Mutations in a minibinder against pyridoxal phosphate homeostasis protein

The target is pyridoxal phosphate homeostasis protein from Alphaproteobacteria: MSYSISQNLSNIQQRITDACLQNARSPQEVNLVAVSKFHPQAAVEAALKAGQRLFGENRVQEATAKFPALKEAYPDLQLHIIGGLQTNKAVEACRIANMIETLDRPSLADALEKASQKIGRLPDLLIQVNTGNEPQKYGIPKEEAEFFIESSLNRFGKKIRGLMCIPPEEENPIPHFHYLKSLAKKNNLPVISMGMSADFELAIQEGATLVRVGSAIFGNRPAS

The starting binder has 83 residues: SSEDEANDSPDEKRMRRRDRVIRQKAHELAAKEGLSKKIMTSLIQVAFDPKLYDFAKSKLSKKDFKIFKEALPKLLAEVEAAL

In silico complex, binder last:
């Protein structure tokens, strides 16, 4: 069955609401990040017309091509960078993002600090944790996470809003979600970005405050 | 995905290779000298970014910082030799 973006958003929002109520949480505790990577500007505009205001993009170049005109038309539009961020893209990311969810190493922290000094602006930041300790994946390794959270709080203060994870695809995500929630609570961090199309109800059960959903909203349109 | 690094620029790939060598040599040094996990992770982070030296000093006990201070140049020498 093929549904419009508006119908898909309504369905996903109802599932979020239901998961929250089933776990004694207010639906207002969880926000949907509509993951628009690989989808054209027209798809984002359709979601905006349906009332969606929060979007996620993996790549800064794609975001810069798709979002500036939309931000002019919809000033309340919120954009998150949710993909790994190269240091040479830090200035552009700071210019366009409301939140960068993928701070995961000291060299990126240094690049973001320098970028913010250059342009006078720093988005909110989440620290991405590699909860599976998968080599060659983004995210700070678990054993380094507490030092990096503390040093990042020292460097950026209240701009460090929380944590993010992407559990290994082949594993049960619940232990990873539980770990991230516990780490965020230990560090008094309010934002917990975890859960995607296949598992966001479980992530809500485990304390997620941001869930990232793509194809269930926009359909299966891989860019390449 | 298992190929996150494949999408990086050549410069970013070089930085990530350096990061992997730093972690490898820090684990080896920690095993050889019996360093605590807290000291080892402080060494790793300061090797990534020397500006974190004073932060590491502020977070480590006086005893642990003395061990850290003696170990850091050993780690950096091992990393340079491996690159």
């Amino acid at each position: 069955m093929s549904y419009s973006i508006s119908q898909n958003l309504s369905n996903i929002q109802q599932r979020i609401t239901d998961a929250c109520l089933q776990n004694a949480r207010s639906p207002q505790e969880v926000n949907l990040v509509a993951v628009s990577k690989f989808h054209p500007q027209a798809a984002v505009e359709a979601a905006l017309k349906a009332g969606q205001r929060l979007f996620g993009e993996n790549r800064v170049q794609e975001a810069t091509a798709k979002f500036p005109a939309l931000k002019e038309a919809y000033p309340d539009l919120q954009l998150h960078i949710i993909g790994g961020l190269q240091t040479n893209k830090a200035v552009e990311a700071c210019r366009i993002a409301n939140m960068i969810e993928t701070l995961d190493r000291p060299s990126l922290a240094d690049a973001l600090e320098k970028a913010s000094q250059k342009i006078g602006r720093l988005p909110d930041l989440l620290i991405q944790v590699n909860t599976g300790n998968e080599p060659q994946k983004y995210g700070i390794p678990k054993e380094e996470a507490e030092f990096f959270i503390e040093s990042s709080l020292n460097r950026f203060g209240k701009k460090i809003r929380g944590l993010m994870c992407i559990p290994p695809e082949e594993e049960n995500p619940i232990p990873h979600f539980h770990y991230l929630k516990s780490l965020a609570k230990k560090n008094n961090l309010p934002v917990i970005s975890m859960g995607m199309s296949a598992d966001f109800e479980l992530a809500i059960q485990e304390g997620a405050t941001l869930v990232r959903v793509g194809s269930a909203i926009f359909g299966n349109r891989p860019a390449s | 995905s298992s190929e996150d690094e494949a999408n990086d620029s050549p410069d970013e790939k070089r930085m990530r290779r350096r990061d992997r060598v730093i972690r490898q040599k820090a684990h080896e040094l920690a095993a050889k000298e019996g360093l605590s996990k807290k000291i080892m992770t402080s060494l790793i982070q300061v090797a990534f970014d020397p500006k974190l030296y004073d932060f590491a000093k502020s977070k480590l006990s006086k005893k642990d910082f003395k061990i850290f201070k003696e170990a850091l140049p050993k780690l950096l020498a091992e990393v340079e030799a491996a690159l």

Every structure and every effect on binding here is a computational prediction, not a measurement.

1. R23N replaces a helix 2 arginine that rests on the target's Pro141 and forms a salt bridge with its Glu144. Once this mutation is in the sequence, predicted affinity is much lower. The mutant has no reliable bound pose, plausibly because asparagine is too short and lacks the charge to pair with Glu144.

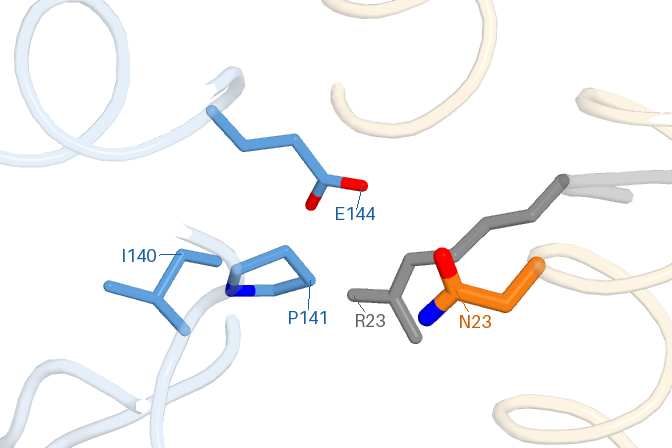
R23N, with the old side chain in gray, the new one in orange, and target residues Ile140, Pro141 and Glu144 in blue. Each close-up shows one of several predicted models, with close polar atoms joined by dashes; the discussion ignores those that don't recur across predictions.

2. F55Y adds a hydroxyl to a helix 4 ring that lies against target residues Phe147, Glu150, Ser151 and Asn154. In the prediction, this renders the binder far less potent. It cannot be placed on the target with confidence, so I can only infer that the patch has little room for an extra polar group.

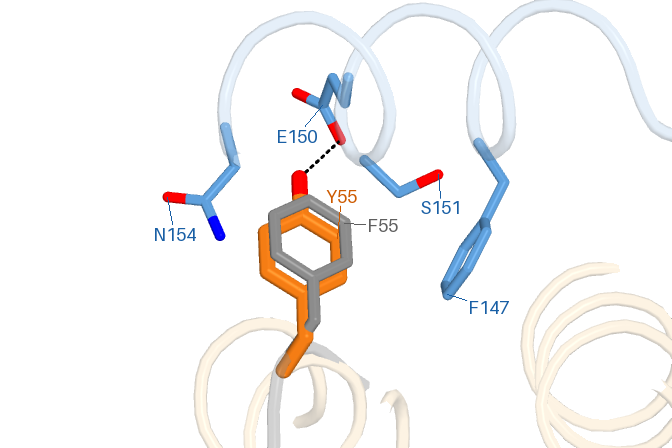
F55Y beside the target's Phe147, Glu150, Ser151 and Asn154.

3. D49R reverses the charge of a loop aspartate that pairs with the target's Arg155 but sits near its negative Asp110. The binder's modelled grip is thereby loosened. Arg49 bridges to Asp110 and touches target Pro106 and Ser107, while the Arg155 pairing is lost. A bulky positive residue near Arg155 may simply trade one repulsion for another.

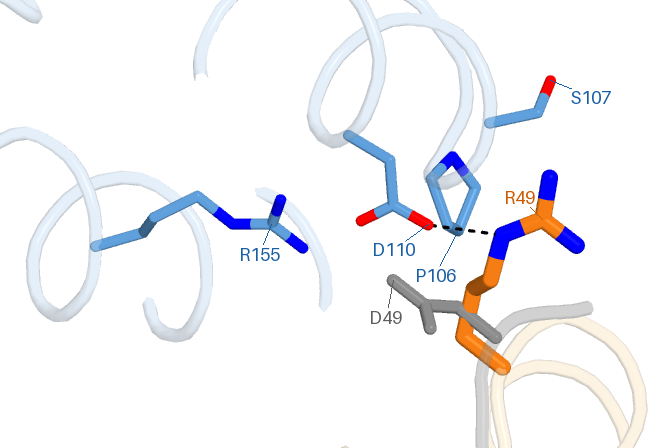
D49R with target residues Pro106, Ser107, Asp110 and Arg155.

4. T41H changes a helix 3 threonine that sits against the target's Glu143 and Glu144. Once it is introduced, the design is predicted to become a much weaker binder. No dependable pose emerges, perhaps because a rigid imidazole fits poorly where a small branched side chain sat.

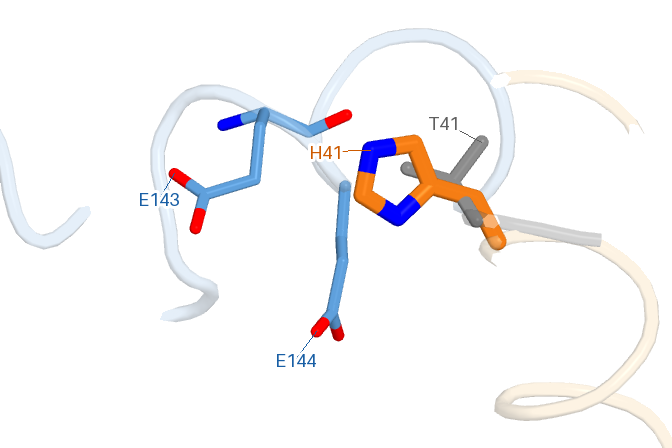
T41H next to the target's Glu143 and Glu144.

5. S1F alters the binder's first residue, which has no lasting contact with the target. Computed affinity stands about level with that of the current lead, still the starting design. Phenylalanine finds no stable partner either, which probably explains the indifference, and Ser1 stays.

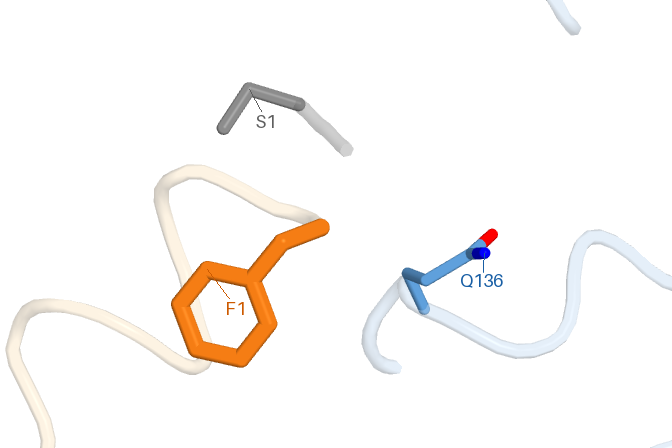
S1F with the target's Gln136, the old binder overlaid on the new pose.

6. D8Y and T41I come together. The binder's loop residue Asp8 hydrogen bonds to target Tyr138, and its Thr41 lies against target Glu143 and Glu144. With both in the sequence, predicted affinity is much higher, and this mutant becomes the current lead. Tyr8 keeps the hydrogen bond and adds packing against target Gln86 and Tyr138. Ile41 keeps both glutamate contacts and reaches target Phe147. Elsewhere, binder Asn7 gains a backbone hydrogen bond to Gln86, and binder Gln45 leaves target Pro106. Better packing is a likely cause, but neither mutation can be credited alone.

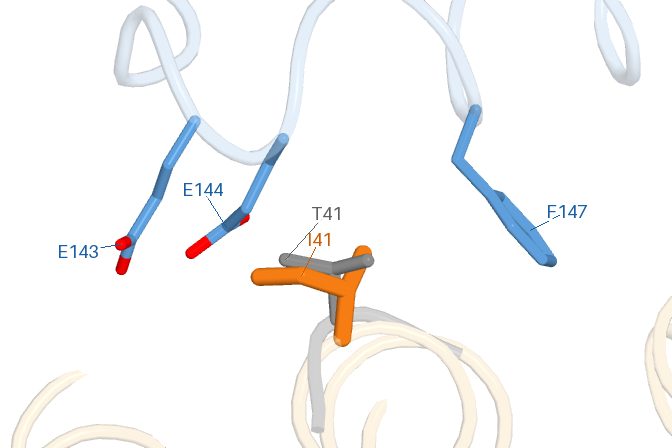
T41I with target residues Glu143, Glu144 and Phe147.

7. N7D puts a charge on the helix 1 asparagine whose backbone bonds to the target's Gln86. It renders the binder neither appreciably more nor less potent in the model, and is not kept. The backbone bond survives, and Asp7 adds a salt bridge to target Arg59. That pair may earn little more than it costs to pull water from the charges.

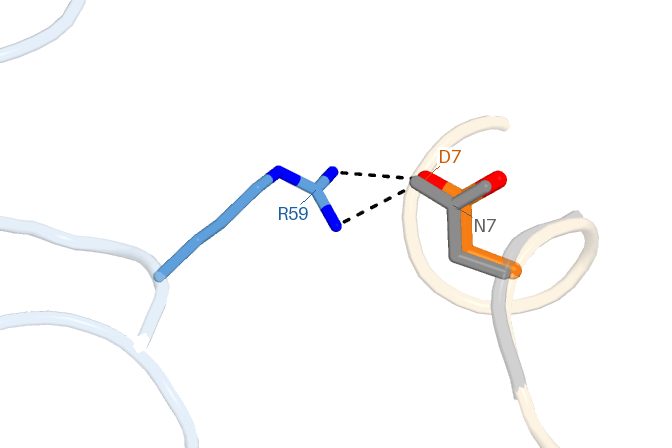
N7D and the target's Arg59.

8. R16W removes a helix 2 arginine that lies close to another positive charge, the target's Arg105. The binder's predicted grip is greatly loosened. Trp16 makes no persistent target contact, binder Ser9 loses its backbone bond to target Gln86, and binder Met15 comes off target Thr87. The large ring seems to disturb its neighbours, outweighing any relief from repulsion.

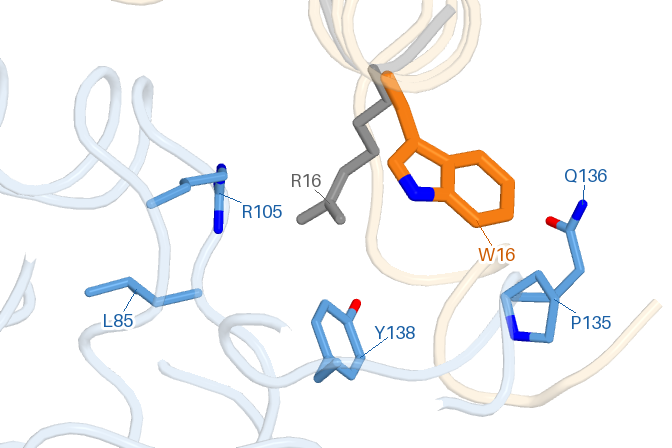
R16W with target residues Leu85, Arg105, Pro135, Gln136 and Tyr138.

9. E12D shortens a helix 2 glutamate that leans on the target's Gln86, hydrogen bonds to its Thr87 at both backbone and side chain, and pairs with its Arg105. With this mutation, the design is expected to become a far weaker binder. Asp12 retains only the Gln86 packing, and binder Met15 again loses Thr87. Since the charge is unchanged, reach is probably what matters.

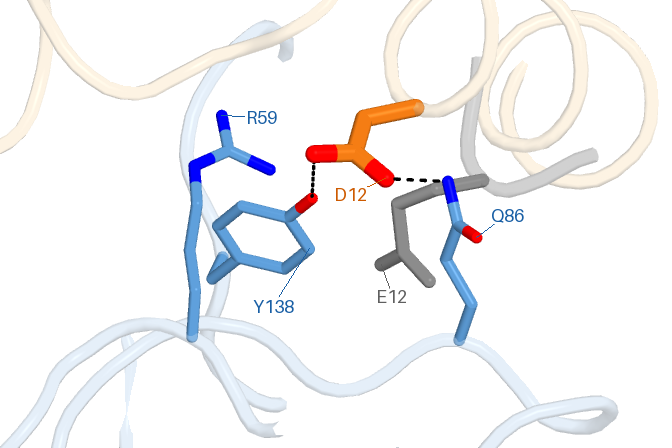
E12D with the target's Arg59, Gln86 and Tyr138, the old binder overlaid on the new pose.

10. F55P swaps out the helix 4 ring that covers target Phe147, Glu150, Ser151 and Asn154. Modelled affinity stands far below that of the current lead. Pro55 holds none of those contacts, binder Ala56 loses Phe147, and binder Leu52 shifts from target Pro106 to Phe147. Losing the ring is probably costly in itself, and proline may also distort the helix.

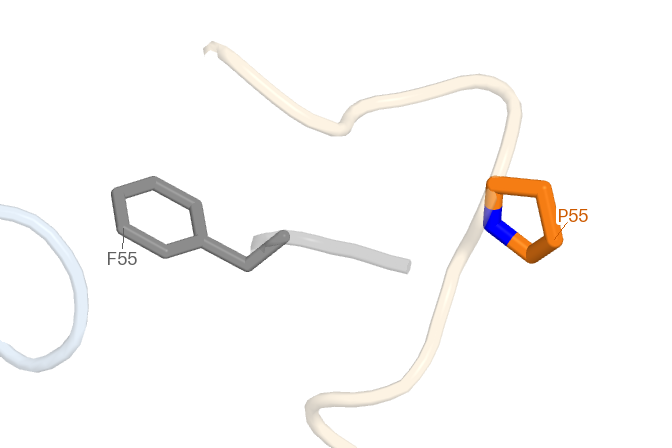
F55P, the old binder overlaid on the new pose, with no target residue near enough to draw.

11. Y8L replaces the loop tyrosine that touches target Gln86 and Tyr138 and hydrogen bonds to the latter. With leucine in the sequence, predicted affinity is essentially unchanged, and Tyr8 stays. Leu8 touches only Gln86, while binder Arg16 now settles against Tyr138. Tyrosine's ring and hydroxyl thus look dispensable, though this does not tell us whether removing Asp8 or adding Ile41 mattered more in mutant 6.

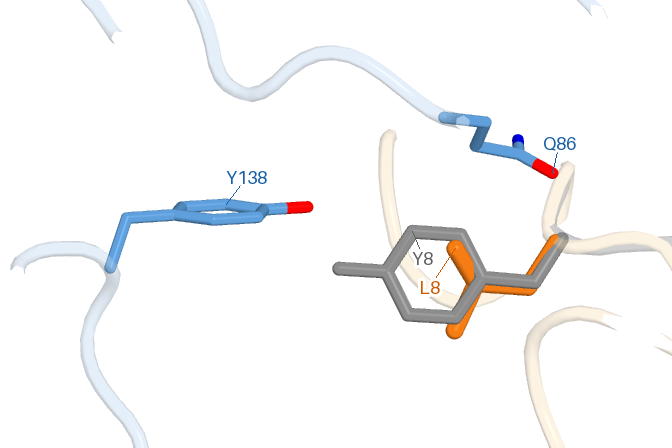
Y8L beside the target's Gln86 and Tyr138.

12. F48Q exchanges a helix 3 phenylalanine, which rests on the target's Pro106, for a polar residue. This renders the binder more potent in the prediction, making it the current lead. Gln48 still touches Pro106, binder Gln45 regains its own contact with that proline, and binder Lys51 no longer sits near the target's like-charged Arg155. A slimmer, flexible side chain may let the helix seat better.

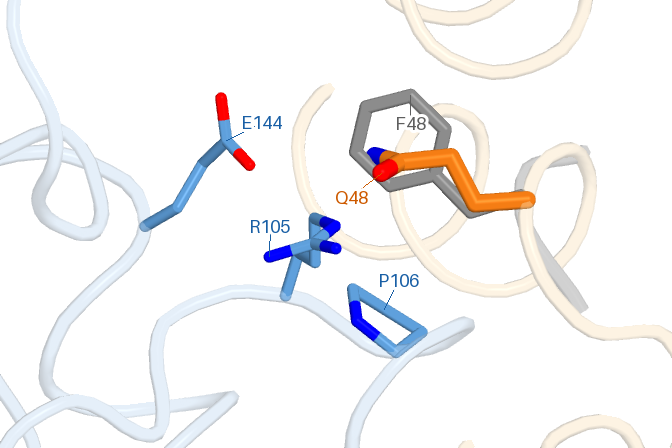
F48Q with target residues Arg105, Pro106 and Glu144.

13. L52F enlarges a helix 4 leucine that also contacts the target's Pro106. The computed grip is thereby loosened, so Leu52 stays. Phe52 keeps Pro106 and extends to target Ser151 and Arg155, but binder Gln45 loses Pro106 and binder Ala56 loses target Phe147. The ring probably wins its extra contacts by wedging its neighbours away.

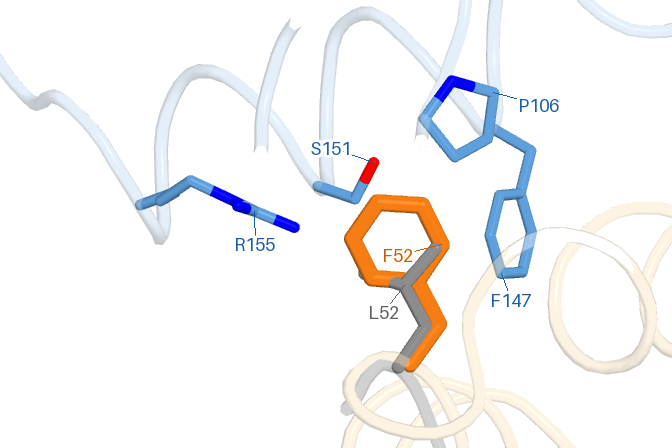
L52F with the target's Pro106, Phe147, Ser151 and Arg155.

14. N7G strips the side chain from binder Asn7, whose backbone bonds to target Gln86. Once it is introduced, the design is predicted to be neither a noticeably tighter nor a weaker binder, and Asn7 is retained. Glycine makes the same bond. Taken with N7D, this suggests that the side chain here matters little.

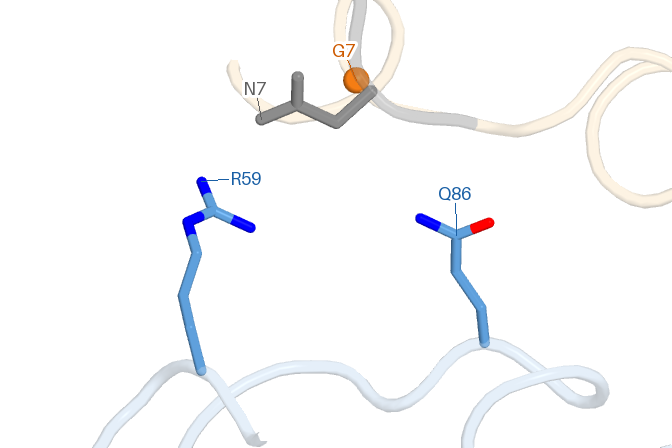
N7G near the target's Arg59 and Gln86.

15. D49S neutralizes the loop aspartate, which in the current lead touches target Pro106, pairs with Arg155 and lies near Asp110. Predicted affinity stands above that of the current lead, and the mutation is kept. Ser49 stays on Pro106 and hydrogen bonds to Asp110. The Arg155 salt bridge goes, as does the one from binder Lys51 to Asp110, but Lys51 is also no longer near the target's like-charged Lys114. Unlike aspartate or arginine, a small neutral residue repels neither Asp110 nor Arg155, which may explain its advantage.

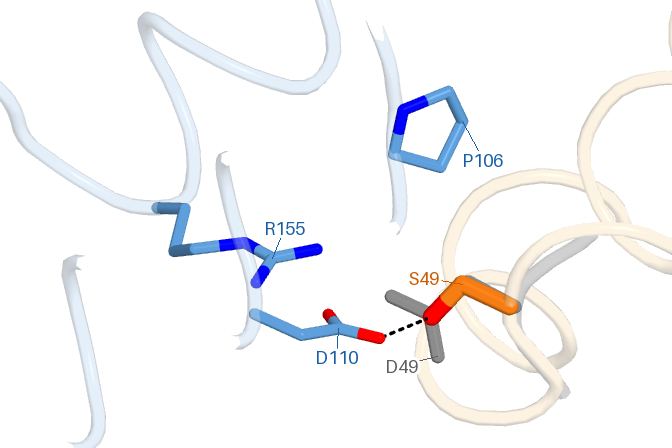
D49S with target residues Pro106, Asp110 and Arg155.

The best design overall is mutant 15, which carries D8Y, T41I, F48Q and D49S. Its interface is modelled with confidence, and it is predicted to bind far better than the start.

Its sequence is: SSEDEANYSPDEKRMRRRDRVIRQKAHELAAKEGLSKKIMISLIQVAQSPKLYDFAKSKLSKKDFKIFKEALPKLLAEVEAAL

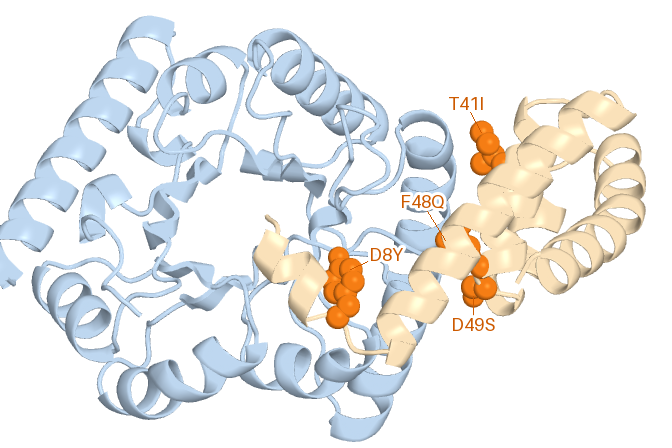
The whole final complex, with the target in pale blue, the binder in pale orange, and side chains that differ from the start as orange spheres.

So what does this target want? The predictions favor long charged side chains at two binder positions: Glu12, reaching the target's Thr87 and Arg105, and Arg23, pairing with its Glu144. Around target Phe147 they favor nonpolar packing from binder Phe55 and probably Ile41, although isoleucine's gain is seen only alongside D8Y. Binder position 8 takes tyrosine or leucine against target Gln86. Near target Pro106 and Asp110, modest size does best, with the binder's Gln48, Leu52 and small, neutral Ser49. Binder positions 1 and 7 are indifferent to the changes tried.

In the binder, the predictions argue against shortening residue 12 or 23, putting tyrosine or proline at 55, and introducing Trp16, His41, Arg49 or Phe52. An added contact or salt bridge is not enough on its own, so check what each mutation does to its neighbours.